# Mutating an antibody Fv against a carrier domain-containing protein

The target was a carrier domain-containing protein from the Terrabacteria group.

Target sequence: MSVSTESAAAAIREWLQENVTGNREVSDDEQLIENGVLTSLQTVELVMFLEDRFGVTVEDEELDEENFASVRTIADLVTSKSA

Starting Fv, numbered sequentially along each chain: VH: EVQLVESGGGLVQPGGSLRLSCAASGFTFSDYIMNWVRQAPGKGLEWVGEIASIGILGTTHYAESVKGRFTISRDDSKNSLYLQMNSLKTEDTAVYYCARDGFSYSDNRLPRDGEYPWGQGTTVTVSS VL: DIVMTQTPLSLSVTPGQPASISCKSSQSVFMEYIGNLLNWVLQKPGQSPQRLIYEISKRASGVPDRFSGSGSGTDFTLKISRVEAEDVGVYYCMQGKGAPTFGQGTKLEIK

The two are predicted to dock like this:
Amino acid sequence: MSVSTESAAAAIREWLQENVTGNREVSDDEQLIENGVLTSLQTVELVMFLEDRFGVTVEDEELDEENFASVRTIADLVTSKSA
Amino acid sequence: EVQLVESGGGLVQPGGSLRLSCAASGFTFSDYIMNWVRQAPGKGLEWVGEIASIGILGTTHYAESVKGRFTISRDDSKNSLYLQMNSLKTEDTAVYYCARDGFSYSDNRLPRDGEYPWGQGTTVTVSS
Amino acid sequence: DIVMTQTPLSLSVTPGQPASISCKSSQSVFMEYIGNLLNWVLQKPGQSPQRLIYEISKRASGVPDRFSGSGSGTDFTLKISRVEAEDVGVYYCMQGKGAPTFGQGTKLEIK
């Protein structure tokens, strides 16, 4: 089944709230890298979550500031690869 | 043999600045997350911050107590880790250690082993 | 921040006897793909810290098998089956799930 960007963003927000930010909600446009939201190991864990949850492979070149800037850009990345 | 050697500690007045260095050898420095950890006199360990390997964006993260005042950088060509400390306070008085995380981000995304080497530390004293 | 609470804060142990140190976290230290980010660190007198245990129960290279870690959820234990003179120092538990935090430390002395 294809995954909508809205569905992907919801899953990513839920993951961030459960694993990183706790009670604090994360908007789709919050700057994750610029604001230092994720530690180094949390970034690796996020990548592994994306690969497992969405059945995609995040190439080393795709782990960059543009793709991982926000929930929205991460959701766009995984939906583009699920098509 | 893995070695981490800190330098640059000293006596500085409140409001001053100091730059610490950590020279690394015996491993592929660019592959590892690097940390600064400090220990105030007679106190426990306190994490100061980290810098990721370039393969996981080279990003930095800091303890709330130092955010905005301290900056971690690395020079992979020199196998060196740095801590720039600005607006120093007396509560920043501590021994500062650099430490290599066991996590390596090159061909795998998992820790290589339980070896998390620490340097010998360099002492920073912030006093009027 | 995840708060790590150690008990006891001080231990005096006769050589050859066992020792046990408890560490409680304010929340889970589990990451589904990386694992349980719970570590034990020893700082011997006059030395820099060294890691003893990672992932709750795995011994770091060169750590004697008299050291063992256990636990689940938010409750963790470091055990030394037979304390030796070289084991003196301060033991810290540490979590790496979020921004790393340490317990207060447990000072182990030989009596």
């Amino acid at each position: 089944m294809s995954v909508s960007t809205e569905s992907a963003a919801a899953a990513i927000r839920e993951w961030l709230q459960e694993n990183v930010t706790g009670n604090r909600e994360v908007s789709d446009d919050e700057q994750l890298i610029e604001n230092g939201v994720l530690t180094s190991l949390q970034t690796v864990e996020l990548v592994m979550f994306l690969e497992d949850r969405f059945g995609v492979t995040v190439e080393d070149e795709e782990l960059d500031e543009e793709n991982f800037a926000s929930v929205r850009t991460i959701a766009d990345l995984v939906t583009s690869k699920s098509a | 043999e893995v070695q981490l050697v800190e330098s640059g500690g000293g006596l500085v007045q409140p409001g001053g600045s100091l730059r610490l260095s950590c020279a690394a050898s015996g491993f592929t420095f660019s592959d590892y997350i690097m940390n600064w950890v400090r220990q105030a006199p007679g106190k426990g360990l306190e994490w100061v911050g980290e810098i990721a390997s370039i393969g996981i964006l080279g990003t930095t993260h800091y303890a709330e107590s130092v955010k905005g005042r301290f900056t971690i950088s690395r020079d992979d060509s020199k196998n060196s880790l740095y801590l720039q400390m600005n607006s120093l306070k007396t509560e920043d008085t501590a021994v500062y250690y650099c430490a290599r995380d066991g996590f390596s981000y090159s061909d795998n995304r998992l820790p290589r082993d339980g070896e998390y080497p620490w340097g010998q530390g360099t002492t920073v004293t912030v006093s009027s | 921040d995840i708060v790590m609470t150690q008990t006891p804060l001080s231990l005096s142990v006769t050589p050859g006897q066992p020792a046990s140190i408890s560490c409680k976290s304010s929340q889970s230290v589990f990451m589904e793909y990386i694992g349980n980010l719970l570590n034990w660190v020893l700082q011997k007198p006059g030395q820099s810290p060294q890691r003893l245990i990672y992932e709750i129960s795995k011994r770091a290279s060169g750590v004697p098998d008299r050291f063992s870690g256990s636990g689940s959820g938010t409750d963790f234990t470091l055990k030394i089956s037979r304390v030796e003179a070289e084991d003196v120092g301060v033991y810290y538990c540490m979590q790496g799930k979020g921004a790393p935090t340490f317990g207060q430390g447990t000072k182990l002395e030989i009596k």

All structures and binding effects here were computed, and none was tested experimentally.

## Light M31V

Following light M31V, predicted binding was reduced. Methionine had rested against target L41, Q42 and E45, whereas valine reached only E45, and nearby light Y33 lost its backbone hydrogen bond to that glutamate. The shorter, branched side chain probably supported the loop less well.

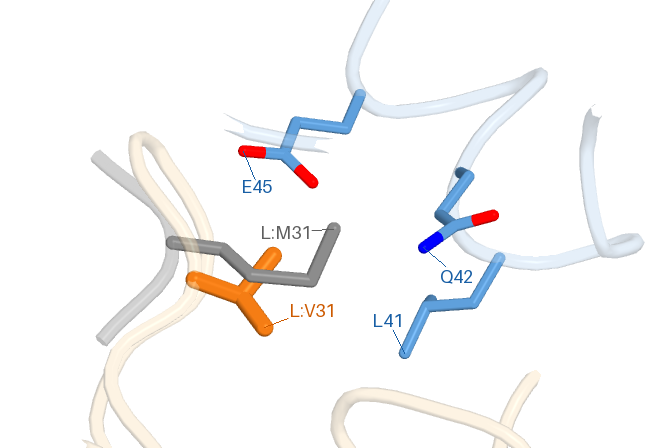
Light M31V beside target L41, Q42 and E45, with the old side chain gray, the new one orange and target residues blue. The close-ups each come from a single predicted structure, whose polar contacts are dashed; the discussion ignores those that don't recur across predictions.

## Heavy I33L, light Y33F and light G96L

With these mutations introduced, modeled affinity held steady. Heavy L33 kept target S40 but lost L41, and light 96 still only grazed target L41. Light F33 gave up the hydrogen bond to target D52 while preserving the ring's packing, suggesting that the hydroxyl was dispensable.

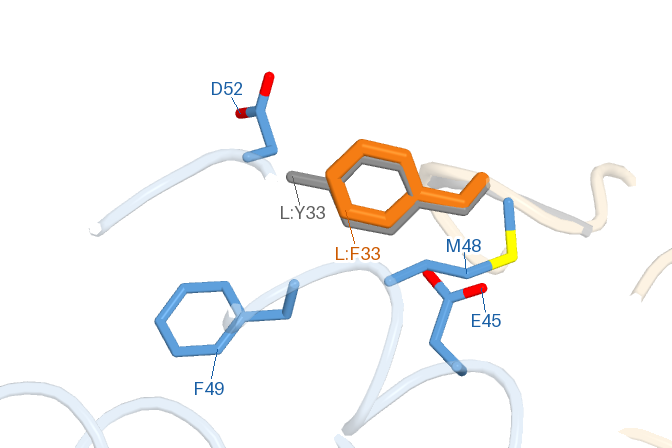
Light Y33F with target E45, M48, F49 and D52.

## Heavy I56L

When heavy I56L was applied, computed binding stayed flat. Leucine covered target S40 and V44 as isoleucine had, while heavy H61 moved its hydrogen bond from the backbone of target L38 to that of G36.

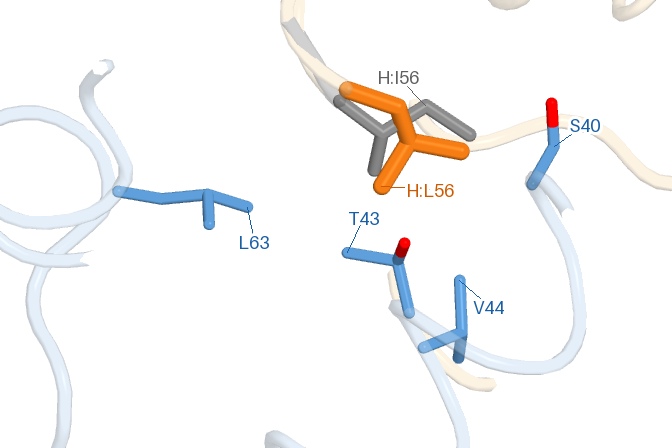
Heavy I56L with target S40, T43, V44 and L63.

## Light A99N

In silico, light A99N left affinity essentially unchanged. Both residues merely brushed target T39, and the new amide found no hydrogen-bond partner on the target.

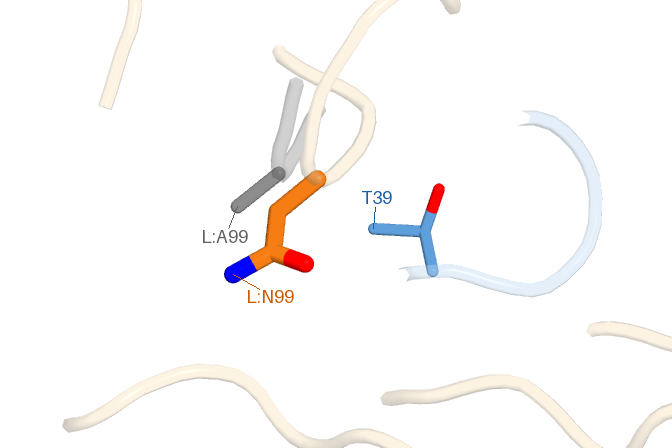
Light A99N beside target T39.

## Heavy Y105S

The heavy Y105S candidate was predicted to bind on par with the template. Removing the ring cost the contact with target L63, although new packing between heavy R109 and target V47 may have compensated.

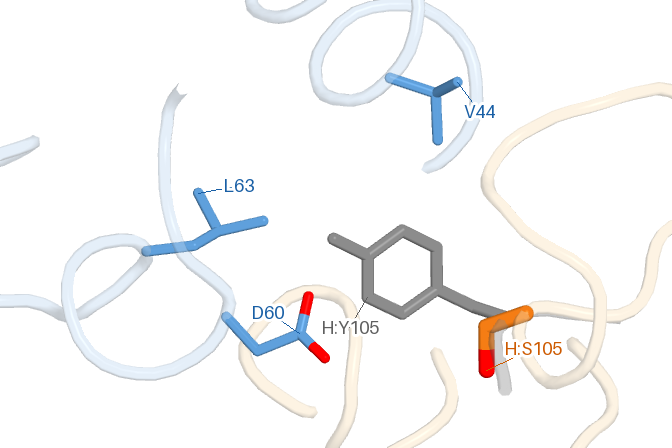
Heavy Y105S with target V44, D60 and L63.

## Light M31N

With light M31N, the modeled binder gripped the target worse. Asparagine hydrogen-bonded to target E45 but lost L41 and Q42, and the backbone bonds from light E32, Y33 and I34 to target E45 disappeared. As with valine, a shorter side chain seemed unable to keep this loop seated.

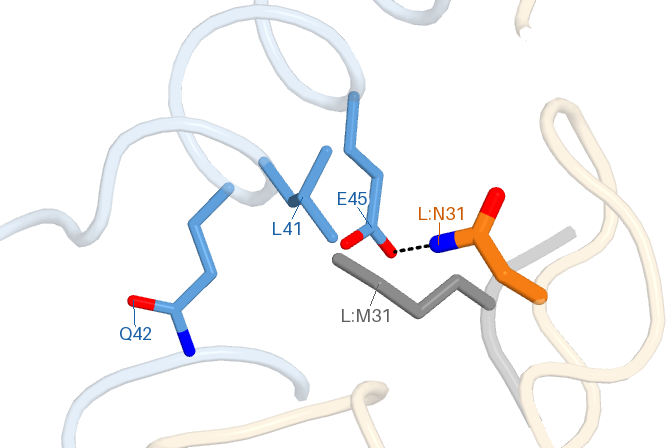
Light M31N with target L41, Q42 and E45.

## Heavy F103N

Following heavy F103N, predicted binding was about the same. Asparagine retained target L41 and let go of V44, so the aromatic ring appeared unnecessary here.

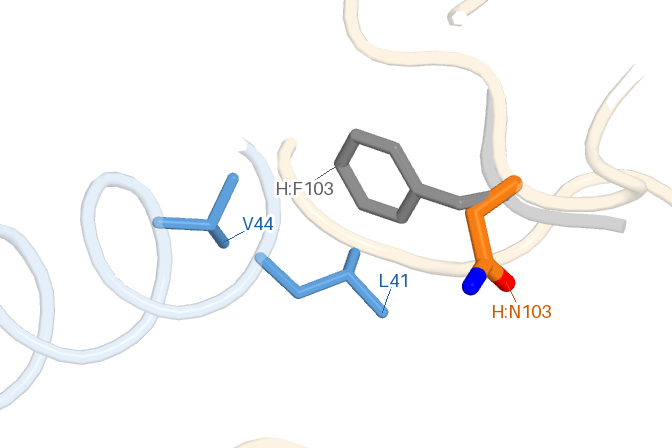
Heavy F103N beside target L41 and V44.

## Heavy S53R

With heavy S53R introduced, computed affinity fell. Serine had made no lasting contact, and arginine formed a salt bridge with target D60. However, heavy I56 came away from target S40 and V44, and that lost packing may have outweighed the new charge pair.

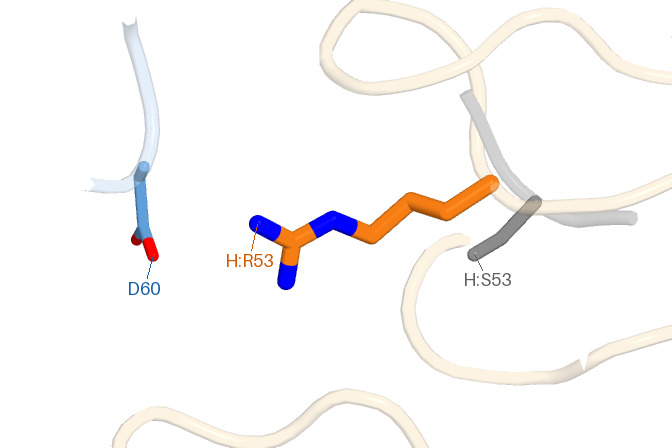
Heavy S53R beside target D60.

## Light Y33K, L37M and A99N

When these mutations were applied, predicted binding went down. Light K33 formed a salt bridge with target D52 but lacked tyrosine's contact with F49. Light I34 also lost target V44 and its backbone bond to target E45. Light 37 and 99 remained marginal contacts, making the missing ring a plausible cause, though it was not isolated.

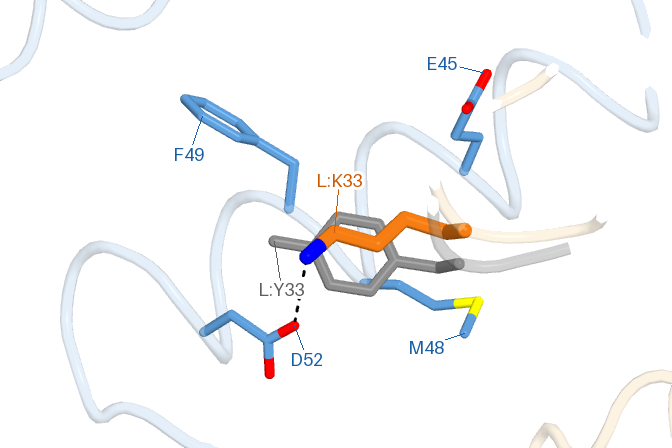
Light Y33K with target E45, M48, F49 and D52.

## Heavy R109S

In silico, heavy R109S made little difference to affinity. The salt bridge to target E51 vanished and serine offered no replacement, so that pair probably contributed little, as is common when charges remain exposed to water.

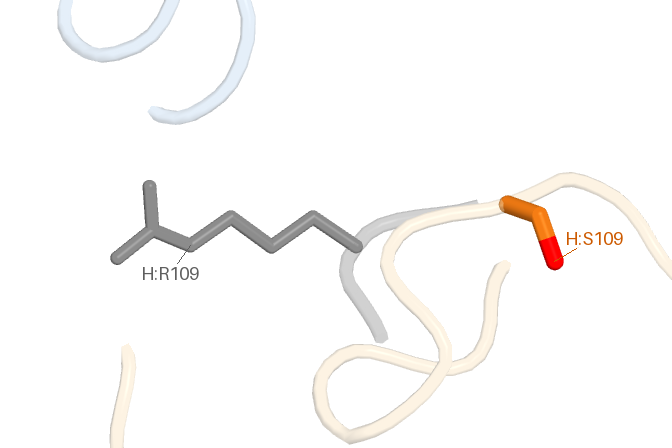
Heavy R109S, with the old binder overlaid on the new pose and no target residue near enough to draw.

## Heavy G102S, heavy L110F and light E32R

This candidate's predicted binding was stronger than the template's, and it became the new template. Heavy F110 settled onto hydrophobic target V44, V47 and M48, where leucine had made no stable contact. Light R32 replaced a like-charge pairing with a salt bridge to target D52, keeping the backbone bond to target E45. Heavy 102 stayed off the target, and heavy I33 lost target L41. Both the ring and the charge reversal plausibly helped, but neither was tested alone.

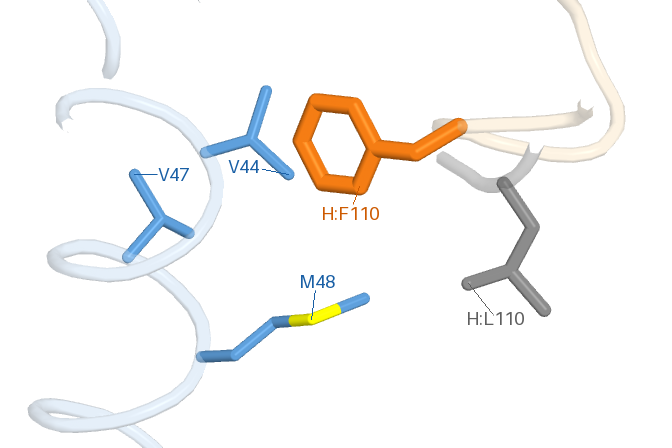
Heavy L110F with target V44, V47 and M48.

## Heavy F103N, light M31I and light Y33M

With these mutations, the binder was predicted to grip far worse. In the template, heavy F103 had touched target L41, while light M31 and Y33 lay along target Q42 to D52. No reliable bound arrangement emerged, so new contacts could not explain the drop. Heavy F103N had been tolerated alone on the earlier template, which cast suspicion on the light mutations or the combination.

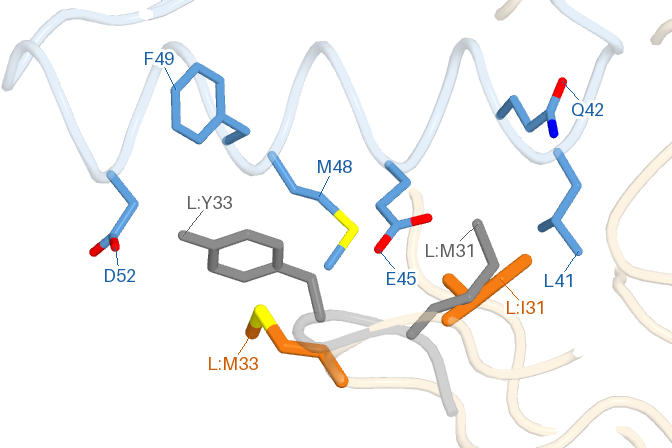
Light Y33M and M31I with target L41, Q42, E45, M48, F49 and D52.

## Heavy F110Y

Following heavy F110Y, computed binding was essentially unaltered. Tyrosine only skimmed target M48 and lost V44 and V47, while heavy I33 regained target L41. Either these changes offset each other or phenylalanine's packing mattered less than it appeared to.

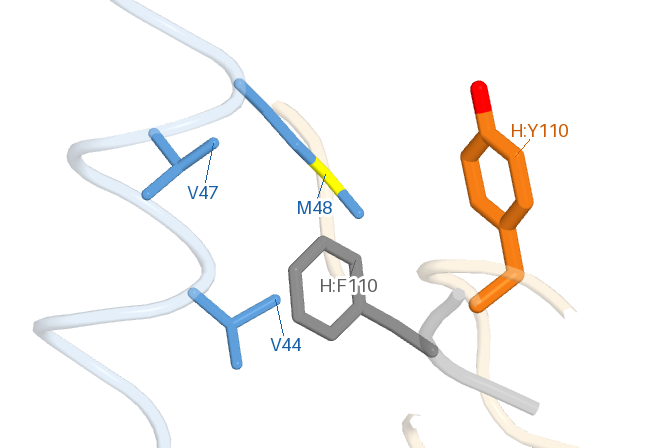
Heavy F110Y with target V44, V47 and M48.

## Heavy P111S

With heavy P111S introduced, predicted affinity rose, and the mutation joined the template. Neither residue contacted the target steadily. However, heavy N108 gained packing and a backbone hydrogen bond with target D60, while heavy R109 released target E51 and V58. Removing proline's backbone constraint may have let CDR-H3 settle more favorably.

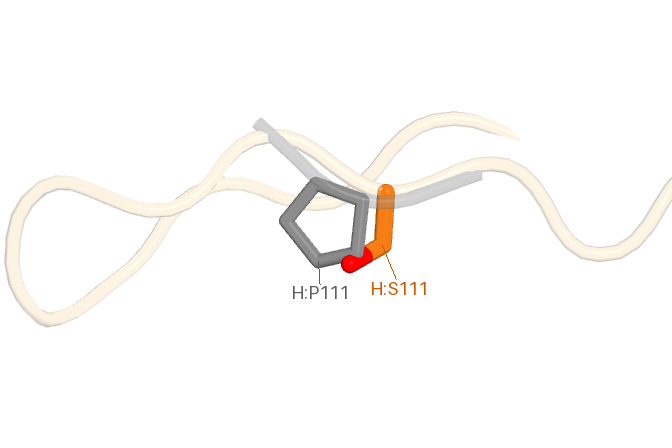
Heavy P111S, with no target residue near enough to draw.

## Light I34V

When light I34V was applied, modeled binding went down. Valine kept the contacts with target E45 but no longer reached L41 or V44. Isoleucine's extra carbon apparently bridged the gap to that hydrophobic surface.

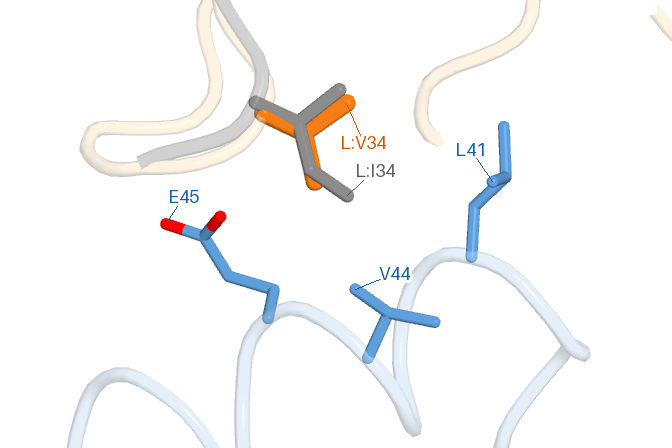
Light I34V with target L41, V44 and E45.

## Heavy D107P

In silico, heavy D107P left affinity about level. Proline removed a negative charge near target D60 and hardly touched that residue. Heavy N108 lost its packing there, possibly canceling any relief from repulsion.

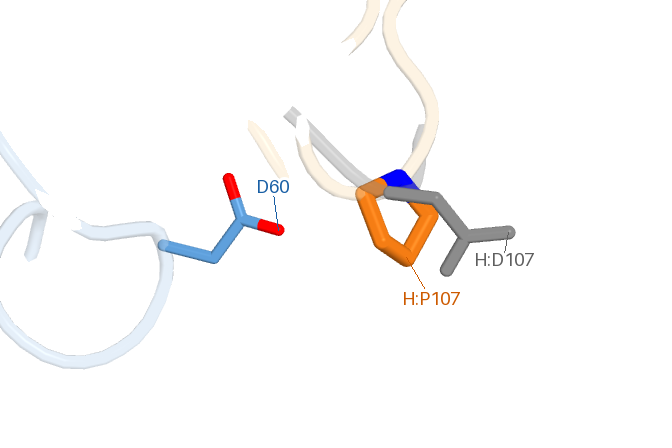
Heavy D107P beside target D60.

## Heavy L57W

The heavy L57W candidate's expected binding was comparable to the template's. Tryptophan kept target I33, L63 and D64, added T43, E65 and F68, and hydrogen-bonded to the backbone of target L63. Heavy N108 gained a bond to target V58, while heavy I56 lost target V44. The contacts did not fully explain why the broader footprint brought no gain.

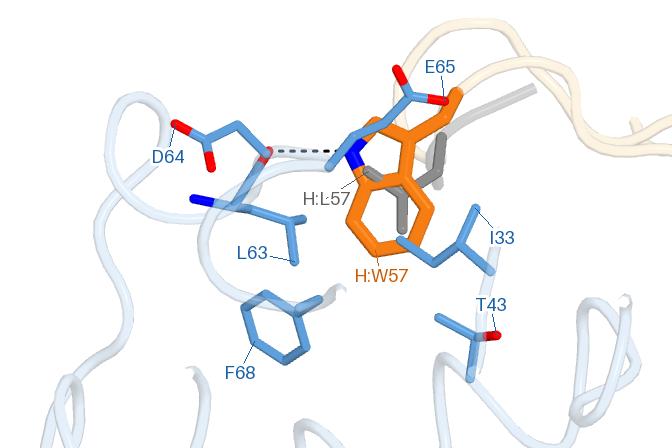
Heavy L57W with target I33, T43, L63, D64, E65 and F68.

## The resulting design and the target's preferences

The best design carried heavy G102S, L110F and P111S with light E32R. It was predicted to bind better than the starting Fv, with moderate confidence in its modeled interface.

Final sequence: VH: EVQLVESGGGLVQPGGSLRLSCAASGFTFSDYIMNWVRQAPGKGLEWVGEIASIGILGTTHYAESVKGRFTISRDDSKNSLYLQMNSLKTEDTAVYYCARDSFSYSDNRFSRDGEYPWGQGTTVTVSS VL: DIVMTQTPLSLSVTPGQPASISCKSSQSVFMRYIGNLLNWVLQKPGQSPQRLIYEISKRASGVPDRFSGSGSGTDFTLKISRVEAEDVGVYYCMQGKGAPTFGQGTKLEIK

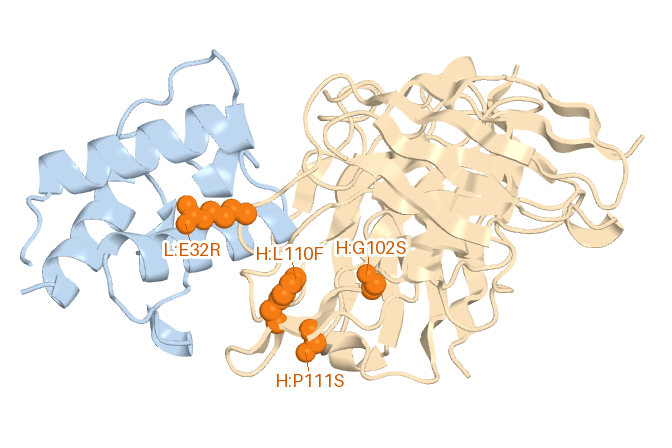
The final complex, with the target pale blue, the binder pale orange and side chains that differ from the start as orange spheres.

Above all, the predictions favored keeping CDR-L1 against the helical target surface from L41 to D52, with its backbone bonded to target E45. That meant a long, flexible methionine at light 31, probably an aromatic ring at light 33, and isoleucine's hydrophobic reach at light 34. A positive charge at light 32, facing target D52, and an aromatic at heavy 110 were favored as part of a combination, while serine in place of heavy P111 helped as a single change.

Heavy E50, heavy H61 and light K97 supplied hydrogen bonds but were never varied. Heavy 56 and 57 accepted the other hydrophobic residues tried, and heavy 103, 105 and 109 each tolerated a smaller polar one.

The models argued against shortening light 31 or 34, and against buying a salt bridge or hydrogen bond at the expense of existing packing.